# Nanobody substitutions against a Bacillus AP2-like integrase N-terminal domain-containing protein

Target sequence: MKKRTKYDDVYIDDNGVIFYQIECQSEGKRIRKKCKVGSDGKPFLSAFEAHKEVTRLKRELNQRRSNDHL

Starting nanobody, numbered sequentially like the target: QVQLQESGGGLVQAGGSLRLSCAASERTLSTLSVGWFRQAPGREREFLAQITAVNGDEYYAESVKDRTTISRDNAKNTVYLEMNNLNADDTGIYFCAATRSLNPPLEGKYDYWGQGTQVTVSS

Predicted starting complex, target first:
């Protein structure tokens, strides 16, 4: 069971582990990605840290799609 | 050389749940990315879920994302696949597969494959 936080796509599981969960495209198929660690390989210390990471990832994914259409 | 062994298959009632295990003989599974696949007779092998080496990022196919969980227990050197609300379309042979790549393609080539475990869903 997961609990919502005040940040979209950011949750806390029953063990208190903070994670983000997004829907994205991979290899032409829609998939769900769920991550418990940041780009530094460490667990998120707060929901805000996870929020920053997922926001950066979403921005990067949108930029990549735009470049692919050029 | 890594040898993978699936367990936990068998006969399951429709609406029920399954929990499959993937154990490795010679290497800590935390250093490998592990994927779960299934194949029904006459159909192509279908990706279900992946957990990546080291970071443990989890990926789920759209068709099963709301009823499927992949997890890793490093103490037991085991990766699990849990699936709820089973139906007849879930019948098939379930395989775990592994690779040393940290961010492998979800449906790419895996270096090591288990022999598979049969799951049969009855009404």
């Amino acid at each position: 069971m997961k609990k919502r936080t005040k940040y979209d796509d950011v949750y806390i599981d029953d063990n208190g582990v903070i994670f983000y969960q997004i829907e994205c495209q991979s290899e032409g198929k829609r998939i769900r990605k769920k991550c418990k660690v940041g780009s530094d390989g460490k667990p998120f210390l707060s929901a805000f840290e996870a929020h920053k990471e997922v926001t950066r990832l979403k921005r990067e994914l949108n930029q990549r799609r735009s470049n692919d259409h050029l | 050389q890594v040898q993978l062994q699936e367990s936990g298959g068998g006969l399951v009632q429709a609406g029920g749940s399954l929990r499959l295990s993937c154990a490795a003989s010679e290497r800590t599974l935390s250093t490998l990315s592990v994927g779960w696949f299934r194949q029904a007779p006459g159909r192509e092998r279908e990706f279900l879920a992946q957990i990546t080496a080291v970071n443990g990022d989890e990926y789920y196919a759209e068709s099963v994302k709301d009823r499927t969980t992949i997890s890793r227990d490093n103490a037991k050197n085991t990766v699990y696949l849990e699936m709820n609300n089973l139906n007849a379309d879930d019948t098939g042979i379930y395989f775990c597969a592994a690779t040393r790549s940290l961010n492998p393609p979800l449906e790419g080539k895996y270096d090591y494959w288990g022999q598979g475990t049969q799951v049969t869903v009855s009404s």

All structures and binding changes described here come from computer predictions, not from measurements.

## Candidate 1: N103→G

With N103→G, the binder likely ranks below the baseline, here the starting nanobody. Neither side chain at this CDR3 position holds a steady contact, yet the interface shifts. Binder D57 gains a salt bridge to target K33, and binder Y59 reaches target C24. Meanwhile binder N55, Y60 and K65 stop packing against target V37, R32 and E23, respectively. Glycine may loosen the loop and alter how the binder sits.

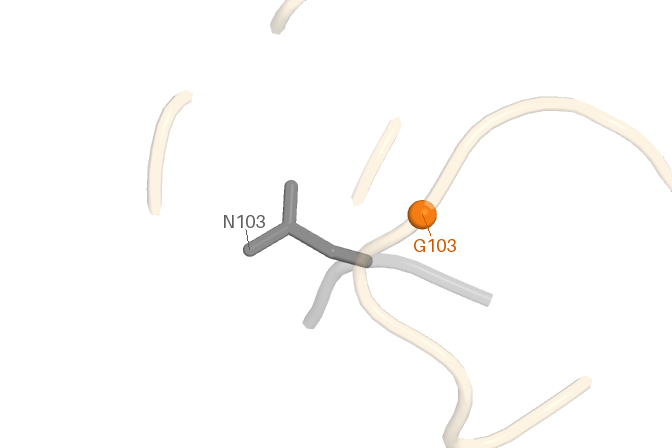
Close-up of N103→G with no target residue near enough to draw; in these views the old side chain is gray, the new one orange and target residues blue. Only one of the repeated predictions is pictured each time, with dashes for its possible hydrogen bonds; a bond that most other predictions lack is treated as absent in the text.

## Candidate 2: N55→F

Carrying N55→F, the binder is predicted to bind far less readily. In the baseline, N55 of CDR2 rests against V37 in a target loop. Phenylalanine might seem a natural partner for valine, but the model finds no reliable binding arrangement. The rigid ring may be hard to accommodate here.

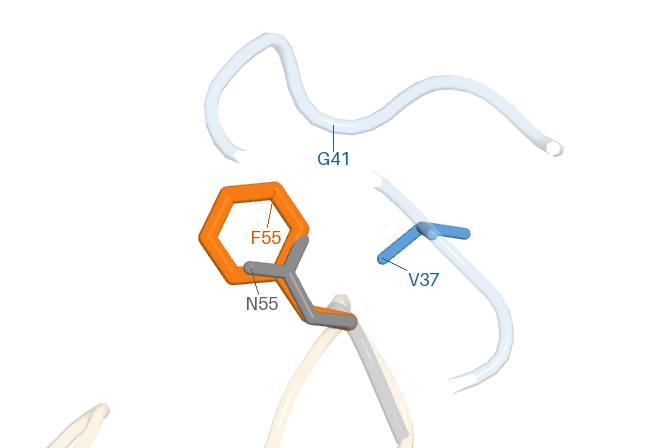
N55→F overlaid on the baseline pose, with target V37 and G41.

## Candidate 3: N55→L/L106→I/E107→Q

The model's verdict on N55→L/L106→I/E107→Q is severely impaired binding. Besides changing the neighbor of target V37, this candidate alters CDR3, where L106 lies against target E27 and I31, and E107 forms a salt bridge with target K29. Neutral glutamine cannot keep that charge pairing. No dependable complex emerges, however, and the loss cannot be assigned to one substitution.

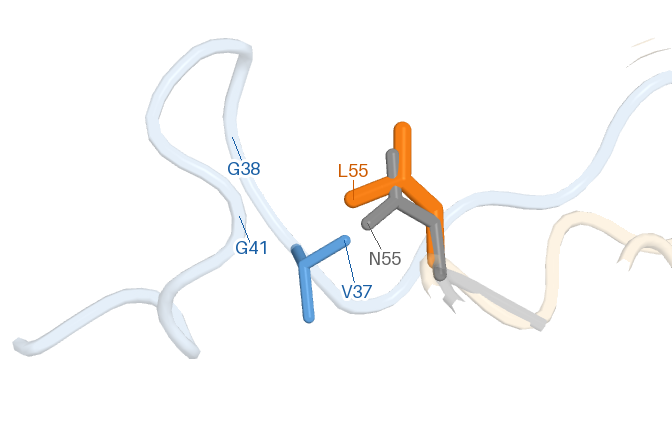
N55→L overlaid on the baseline pose, with target V37, G38 and G41.

## Candidate 4: N55→M

As a variant of the baseline, N55→M is expected to be a much weaker binder. Methionine is nonpolar and more flexible than phenylalanine, yet it too leaves the binder without a well-defined placement. Simply offering target V37 a greasier neighbor appears insufficient in this background.

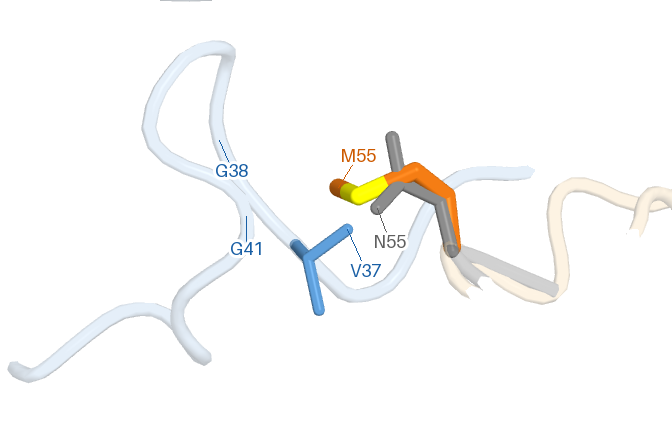
N55→M overlaid on the baseline pose, with target V37, G38 and G41.

## Candidate 5: L32→Y/N103→G/G108→S

Compared with the baseline, L32→Y/N103→G/G108→S shows a large predicted loss of affinity. Binder positions 32 (CDR1) and 103 stay clear of the target, while the new S108 only grazes target E27. Binder D57 again pairs with target K33, and binder P105 gains a backbone hydrogen bond to target S26. In the framework, Y60 loses its packing with target R32, and K65 its packing and salt bridge with target E23. Those losses may outweigh the gains.

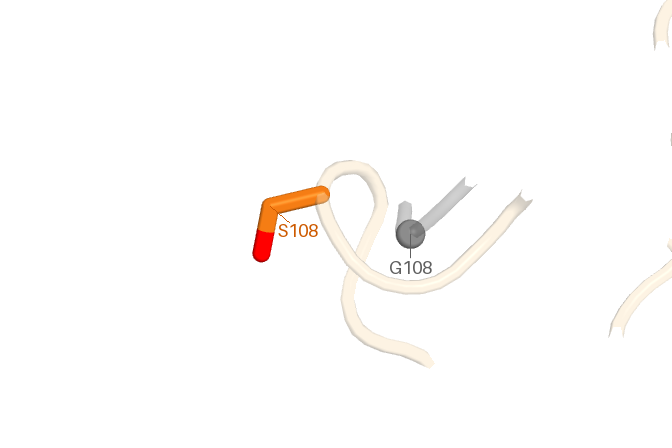
Close-up of G108→S, with no target residue near enough to draw.

## Candidate 6: D57→E/N103→G/L106→I

With D57→E/N103→G/L106→I, the binder likely ranks above the baseline, and all three substitutions are carried forward. In CDR2, D57 lies against target C35. The longer E57 keeps that contact and adds packing and a salt bridge with target K33, plausibly because its extra methylene helps it reach the lysine. I106 still meets target E27 but gives up I31 and its backbone hydrogen bond to E27. G103 remains out of contact.

Elsewhere, binder Y59 reaches target C24, and binder P105 settles against target S26 with a backbone hydrogen bond. The salt bridge from binder E58 to target K36 disappears, as does the packing of binder K65 and E107 with target E23 and K29. No substitution earns the credit alone: N103→G by itself is unfavorable, and a bridge to target K33 also appears in candidates 1 and 5.

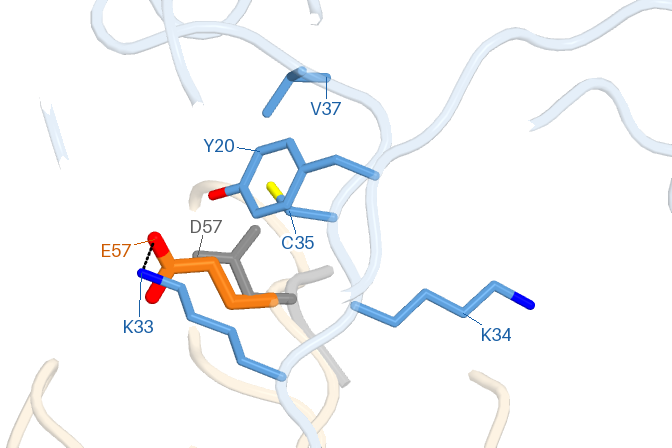
D57→E with target Y20, K33, K34, C35 and V37.

## Candidate 7: N55→L/S101→R/Y110→F

Given N55→L/S101→R/Y110→F, the binder is predicted to bind far less readily than the new baseline. Of the replaced residues, only N55 has a steady contact, with target V37. The CDR3 changes add a positive charge and remove a hydroxyl, which could disturb the loop indirectly. The model cannot place this binder with confidence, leaving the cause open.

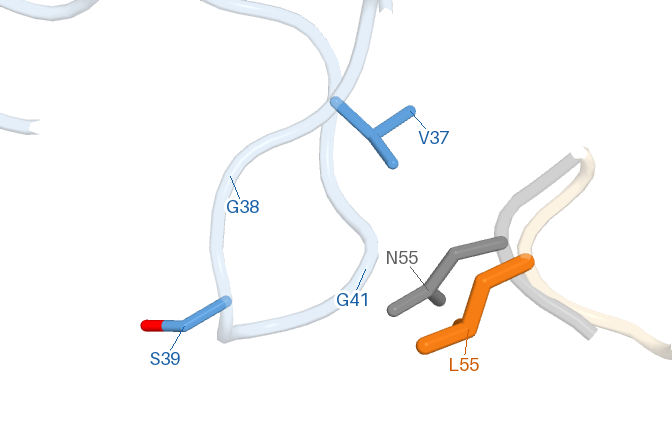
N55→L overlaid on the baseline pose, with target V37, G38, S39 and G41.

## Candidate 8: T31→R/A53→W/N55→L

For T31→R/A53→W/N55→L, the model indicates improved binding, and this candidate becomes the baseline. L55 takes over the contact with target V37, pairing two nonpolar side chains. Positions 31 in CDR1 and 53 in CDR2 make no steady contact before or after, and binder E62 loses its salt bridge to target R30.

The same leucine appears in candidates 3 and 7, so its value may depend on its surroundings. R31 or W53 might help position CDR2, but the contacts do not establish this.

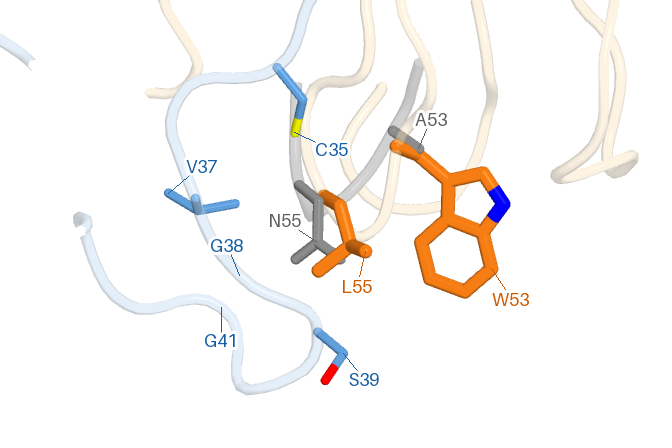
N55→L and A53→W with target C35, V37, G38, S39 and G41.

## Candidate 9: L55→A/G56→R/P105→D

As a variant of the baseline, L55→A/G56→R/P105→D is expected to be a much weaker binder, and no trustworthy complex is found. Alanine offers target V37 less surface than leucine. Arginine brings bulk and positive charge where G56 skims target K34, itself positive. Aspartate replaces a proline that lies against target S26 and I31. Any of these could contribute.

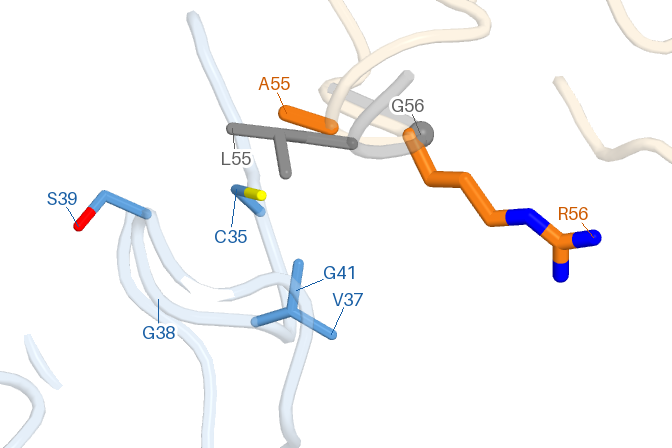
L55→A and G56→R overlaid on the baseline pose, with target C35, V37, G38, S39 and G41.

## Candidate 10: L55→I/G56→A/Y59→E

Relative to the baseline, L55→I/G56→A/Y59→E shows a steep predicted drop in affinity, with no settled binding arrangement. Binder Y59 spans target C24, I31 and K33. Glutamate could in principle attract the lysine, but it cannot supply the ring's broad packing surface. The accompanying changes beside target V37 and K34 prevent blaming position 59 alone.

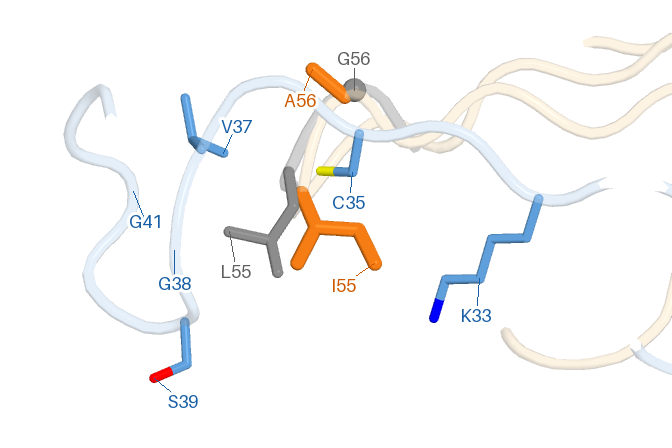
L55→I and G56→A overlaid on the baseline pose, with target K33, C35, V37, G38, S39 and G41.

## Candidate 11: G56→T/I106→V/E107→Q

With G56→T/I106→V/E107→Q, the binder likely ranks far below the baseline. The CDR3 substitutions preserve their contacts with target E27: packing at 106 and a backbone hydrogen bond at 107. Where G56 skims only target K34, T56 brushes the stretch from K34 to V37. Binder L55 comes away from V37, and binder K65 loses its salt bridge to target E23 and backbone hydrogen bond to target R32. A side chain at 56 may displace CDR2, though this candidate does not isolate that effect.

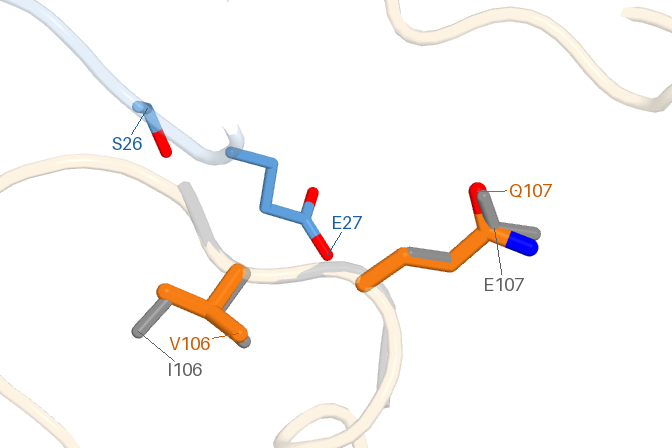
I106→V and E107→Q with target S26 and E27.

## Candidate 12: G108→T

Bearing G108→T, the binder is predicted to bind about as before, so the baseline stands. Glycine at this CDR3 position has no steady contact, and threonine makes only a glancing one with target E27. The site appears to have room for a small side chain without rewarding it.

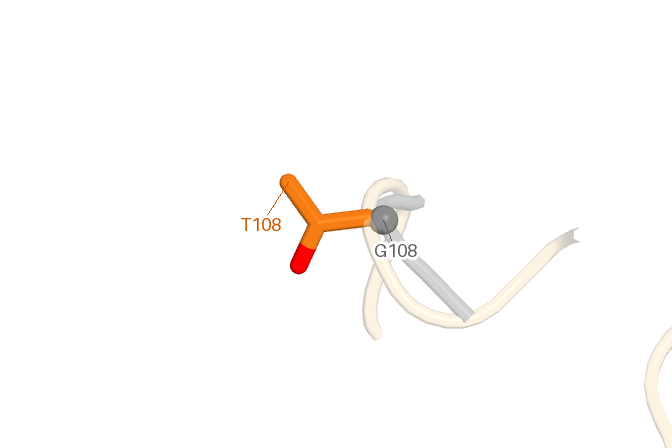
Close-up of G108→T, with no target residue near enough to draw.

## Candidate 13: L55→I/G56→L/K109→E

The prediction for L55→I/G56→L/K109→E is sharply impaired binding. I55 maintains the packing with target V37, L56 lightly brushes target K34 and C35, and the charge reversal at CDR3 position 109 occurs away from any steady contact. The contacts do not explain so large a loss. Glycine can adopt backbone angles unfavorable to other residues, so replacing G56 may strain CDR2.

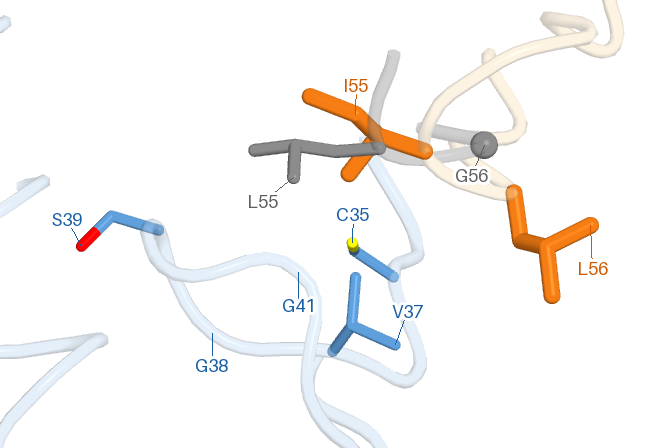
L55→I and G56→L with target C35, V37, G38, S39 and G41.

## Candidate 14: V54→N

As a variant of the baseline, V54→N is expected to be a stronger binder, and it is carried forward. Neither residue at this CDR2 position makes a steady contact, so the gain has no direct explanation at the interface. Asparagine is polar and common in turns, and it may favor the loop shape that presents L55 to the target.

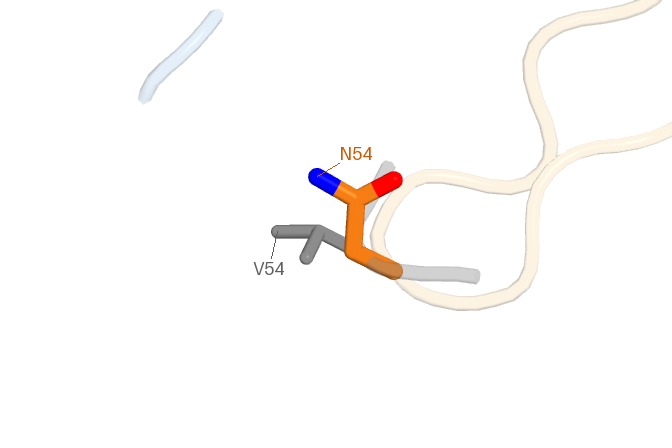
Close-up of V54→N, with no target residue near enough to draw.

## Candidate 15: P104→L

Against the new baseline, P104→L shows essentially no change in predicted affinity and is not retained. In CDR3, P104 lightly touches target Q25, S26 and I31. Leucine instead rests against target C24, while binder Y59 loses that same contact. Binder E62 also gains a backbone-to-backbone hydrogen bond with target R30. One residue apparently takes over from another at C24, for little net benefit.

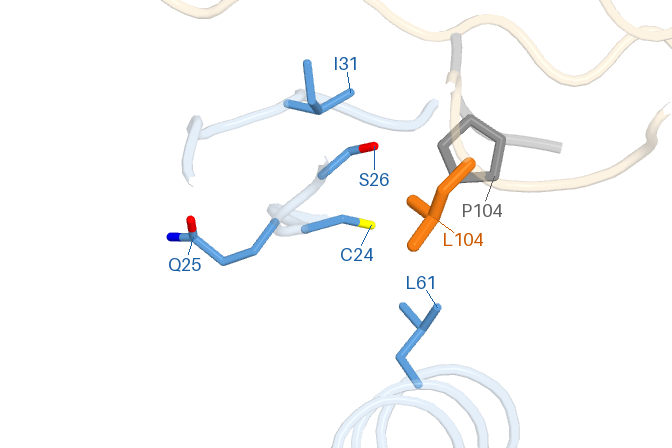
P104→L with target C24, Q25, S26, I31 and L61.

## Candidate 16: L55→T

With L55→T, the binder likely ranks far below the baseline. Leucine packs against target V37, whereas the shorter, more polar threonine only grazes C35 and V37. Because this substitution stands alone, it shows that position 55 matters in this background, probably through the reach and shape of its side chain.

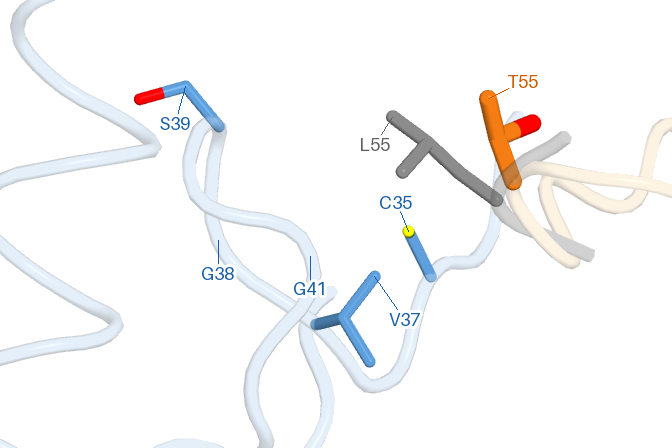
L55→T with target C35, V37, G38, S39 and G41.

## Candidate 17: L55→V/E58→Q/P105→S

Carrying L55→V/E58→Q/P105→S, the binder is predicted to bind much less readily, and its placement becomes uncertain. Valine shortens the side chain facing target V37. Binder E58 engages target K34 through a backbone hydrogen bond, packing and a salt bridge, the last of which glutamine cannot form. Serine removes the proline ring lying against target S26 and I31. Their separate costs are unknown.

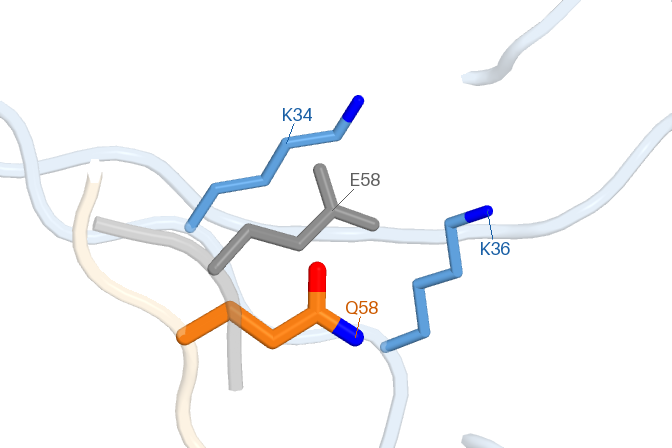
E58→Q with target K34 and K36.

## Candidate 18: S30→G/L55→I/L102→Y

For S30→G/L55→I/L102→Y, the model indicates heavily impaired binding. Positions 30 in CDR1 and 102 in CDR3 remain out of steady contact, and I55 makes only slight contact with target V37. Target R32 also loses its packing with binder Y60 and its backbone hydrogen bond with binder K65. Isoleucine branches closer to the backbone than leucine and may fit less well, although it is never tested alone.

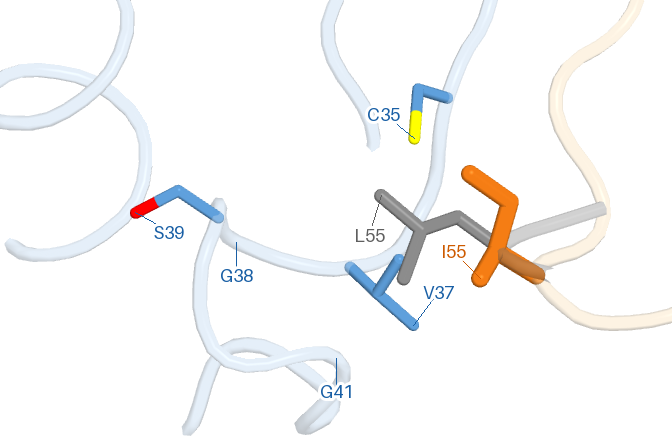
L55→I with target C35, V37, G38, S39 and G41.

## The resulting design

The best design overall is candidate 14, which combines T31→R/A53→W/V54→N/N55→L/D57→E/N103→G/L106→I. Its interface is modelled with confidence, and it is predicted to bind far better than the starting nanobody.

Final sequence: QVQLQESGGGLVQAGGSLRLSCAASERTLSRLSVGWFRQAPGREREFLAQITWNLGEEYYAESVKDRTTISRDNAKNTVYLEMNNLNADDTGIYFCAATRSLGPPIEGKYDYWGQGTQVTVSS

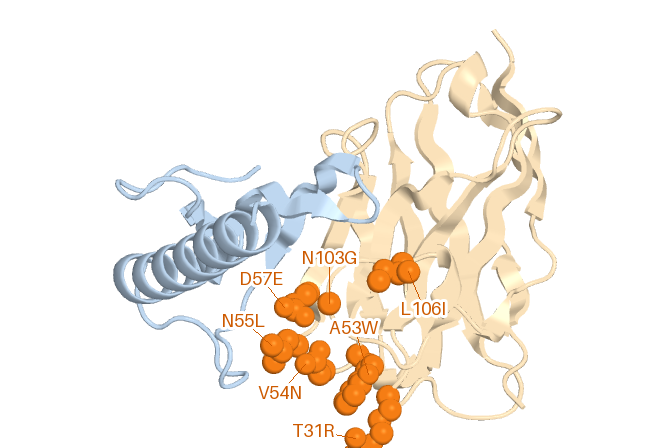
The whole final complex, with the target pale blue, the binder pale orange and side chains that differ from the start as orange spheres.

## What this target wants from a binder

The predictions favor a binder that lies along the target strand from R30 to C35 and meets its basic residues with acidic ones. Binder E57, E58, E62 and D66 pair with target K33, K34, R30 and R32, respectively. Binder E58 and Y60 add backbone-to-backbone hydrogen bonds with target K34 and R32, where binder K65 also packs and hydrogen-bonds despite its like charge. The aromatic ring of binder Y59 covers target C24, I31 and K33.

Beside target V37, the favored CDR2 has leucine at 55, accompanied by W53, N54 and G56, with R31 in CDR1. In CDR3, P105 meets target S26 and I31, nonpolar I106 rests against target E27, and E107 holds a backbone hydrogen bond to it. Binder positions 104 and 108 tolerate the single substitutions tried without predicted gain.

The clearest things to avoid are threonine at binder position 55 and, in the starting background, phenylalanine or methionine there. Alanine, valine or isoleucine at 55, and any replacement of G56, E58, Y59 or P105, also accompany large predicted losses, though only in combinations. Residues outside the interface deserve attention too, since V54→N improves predicted binding without any steady contact of its own.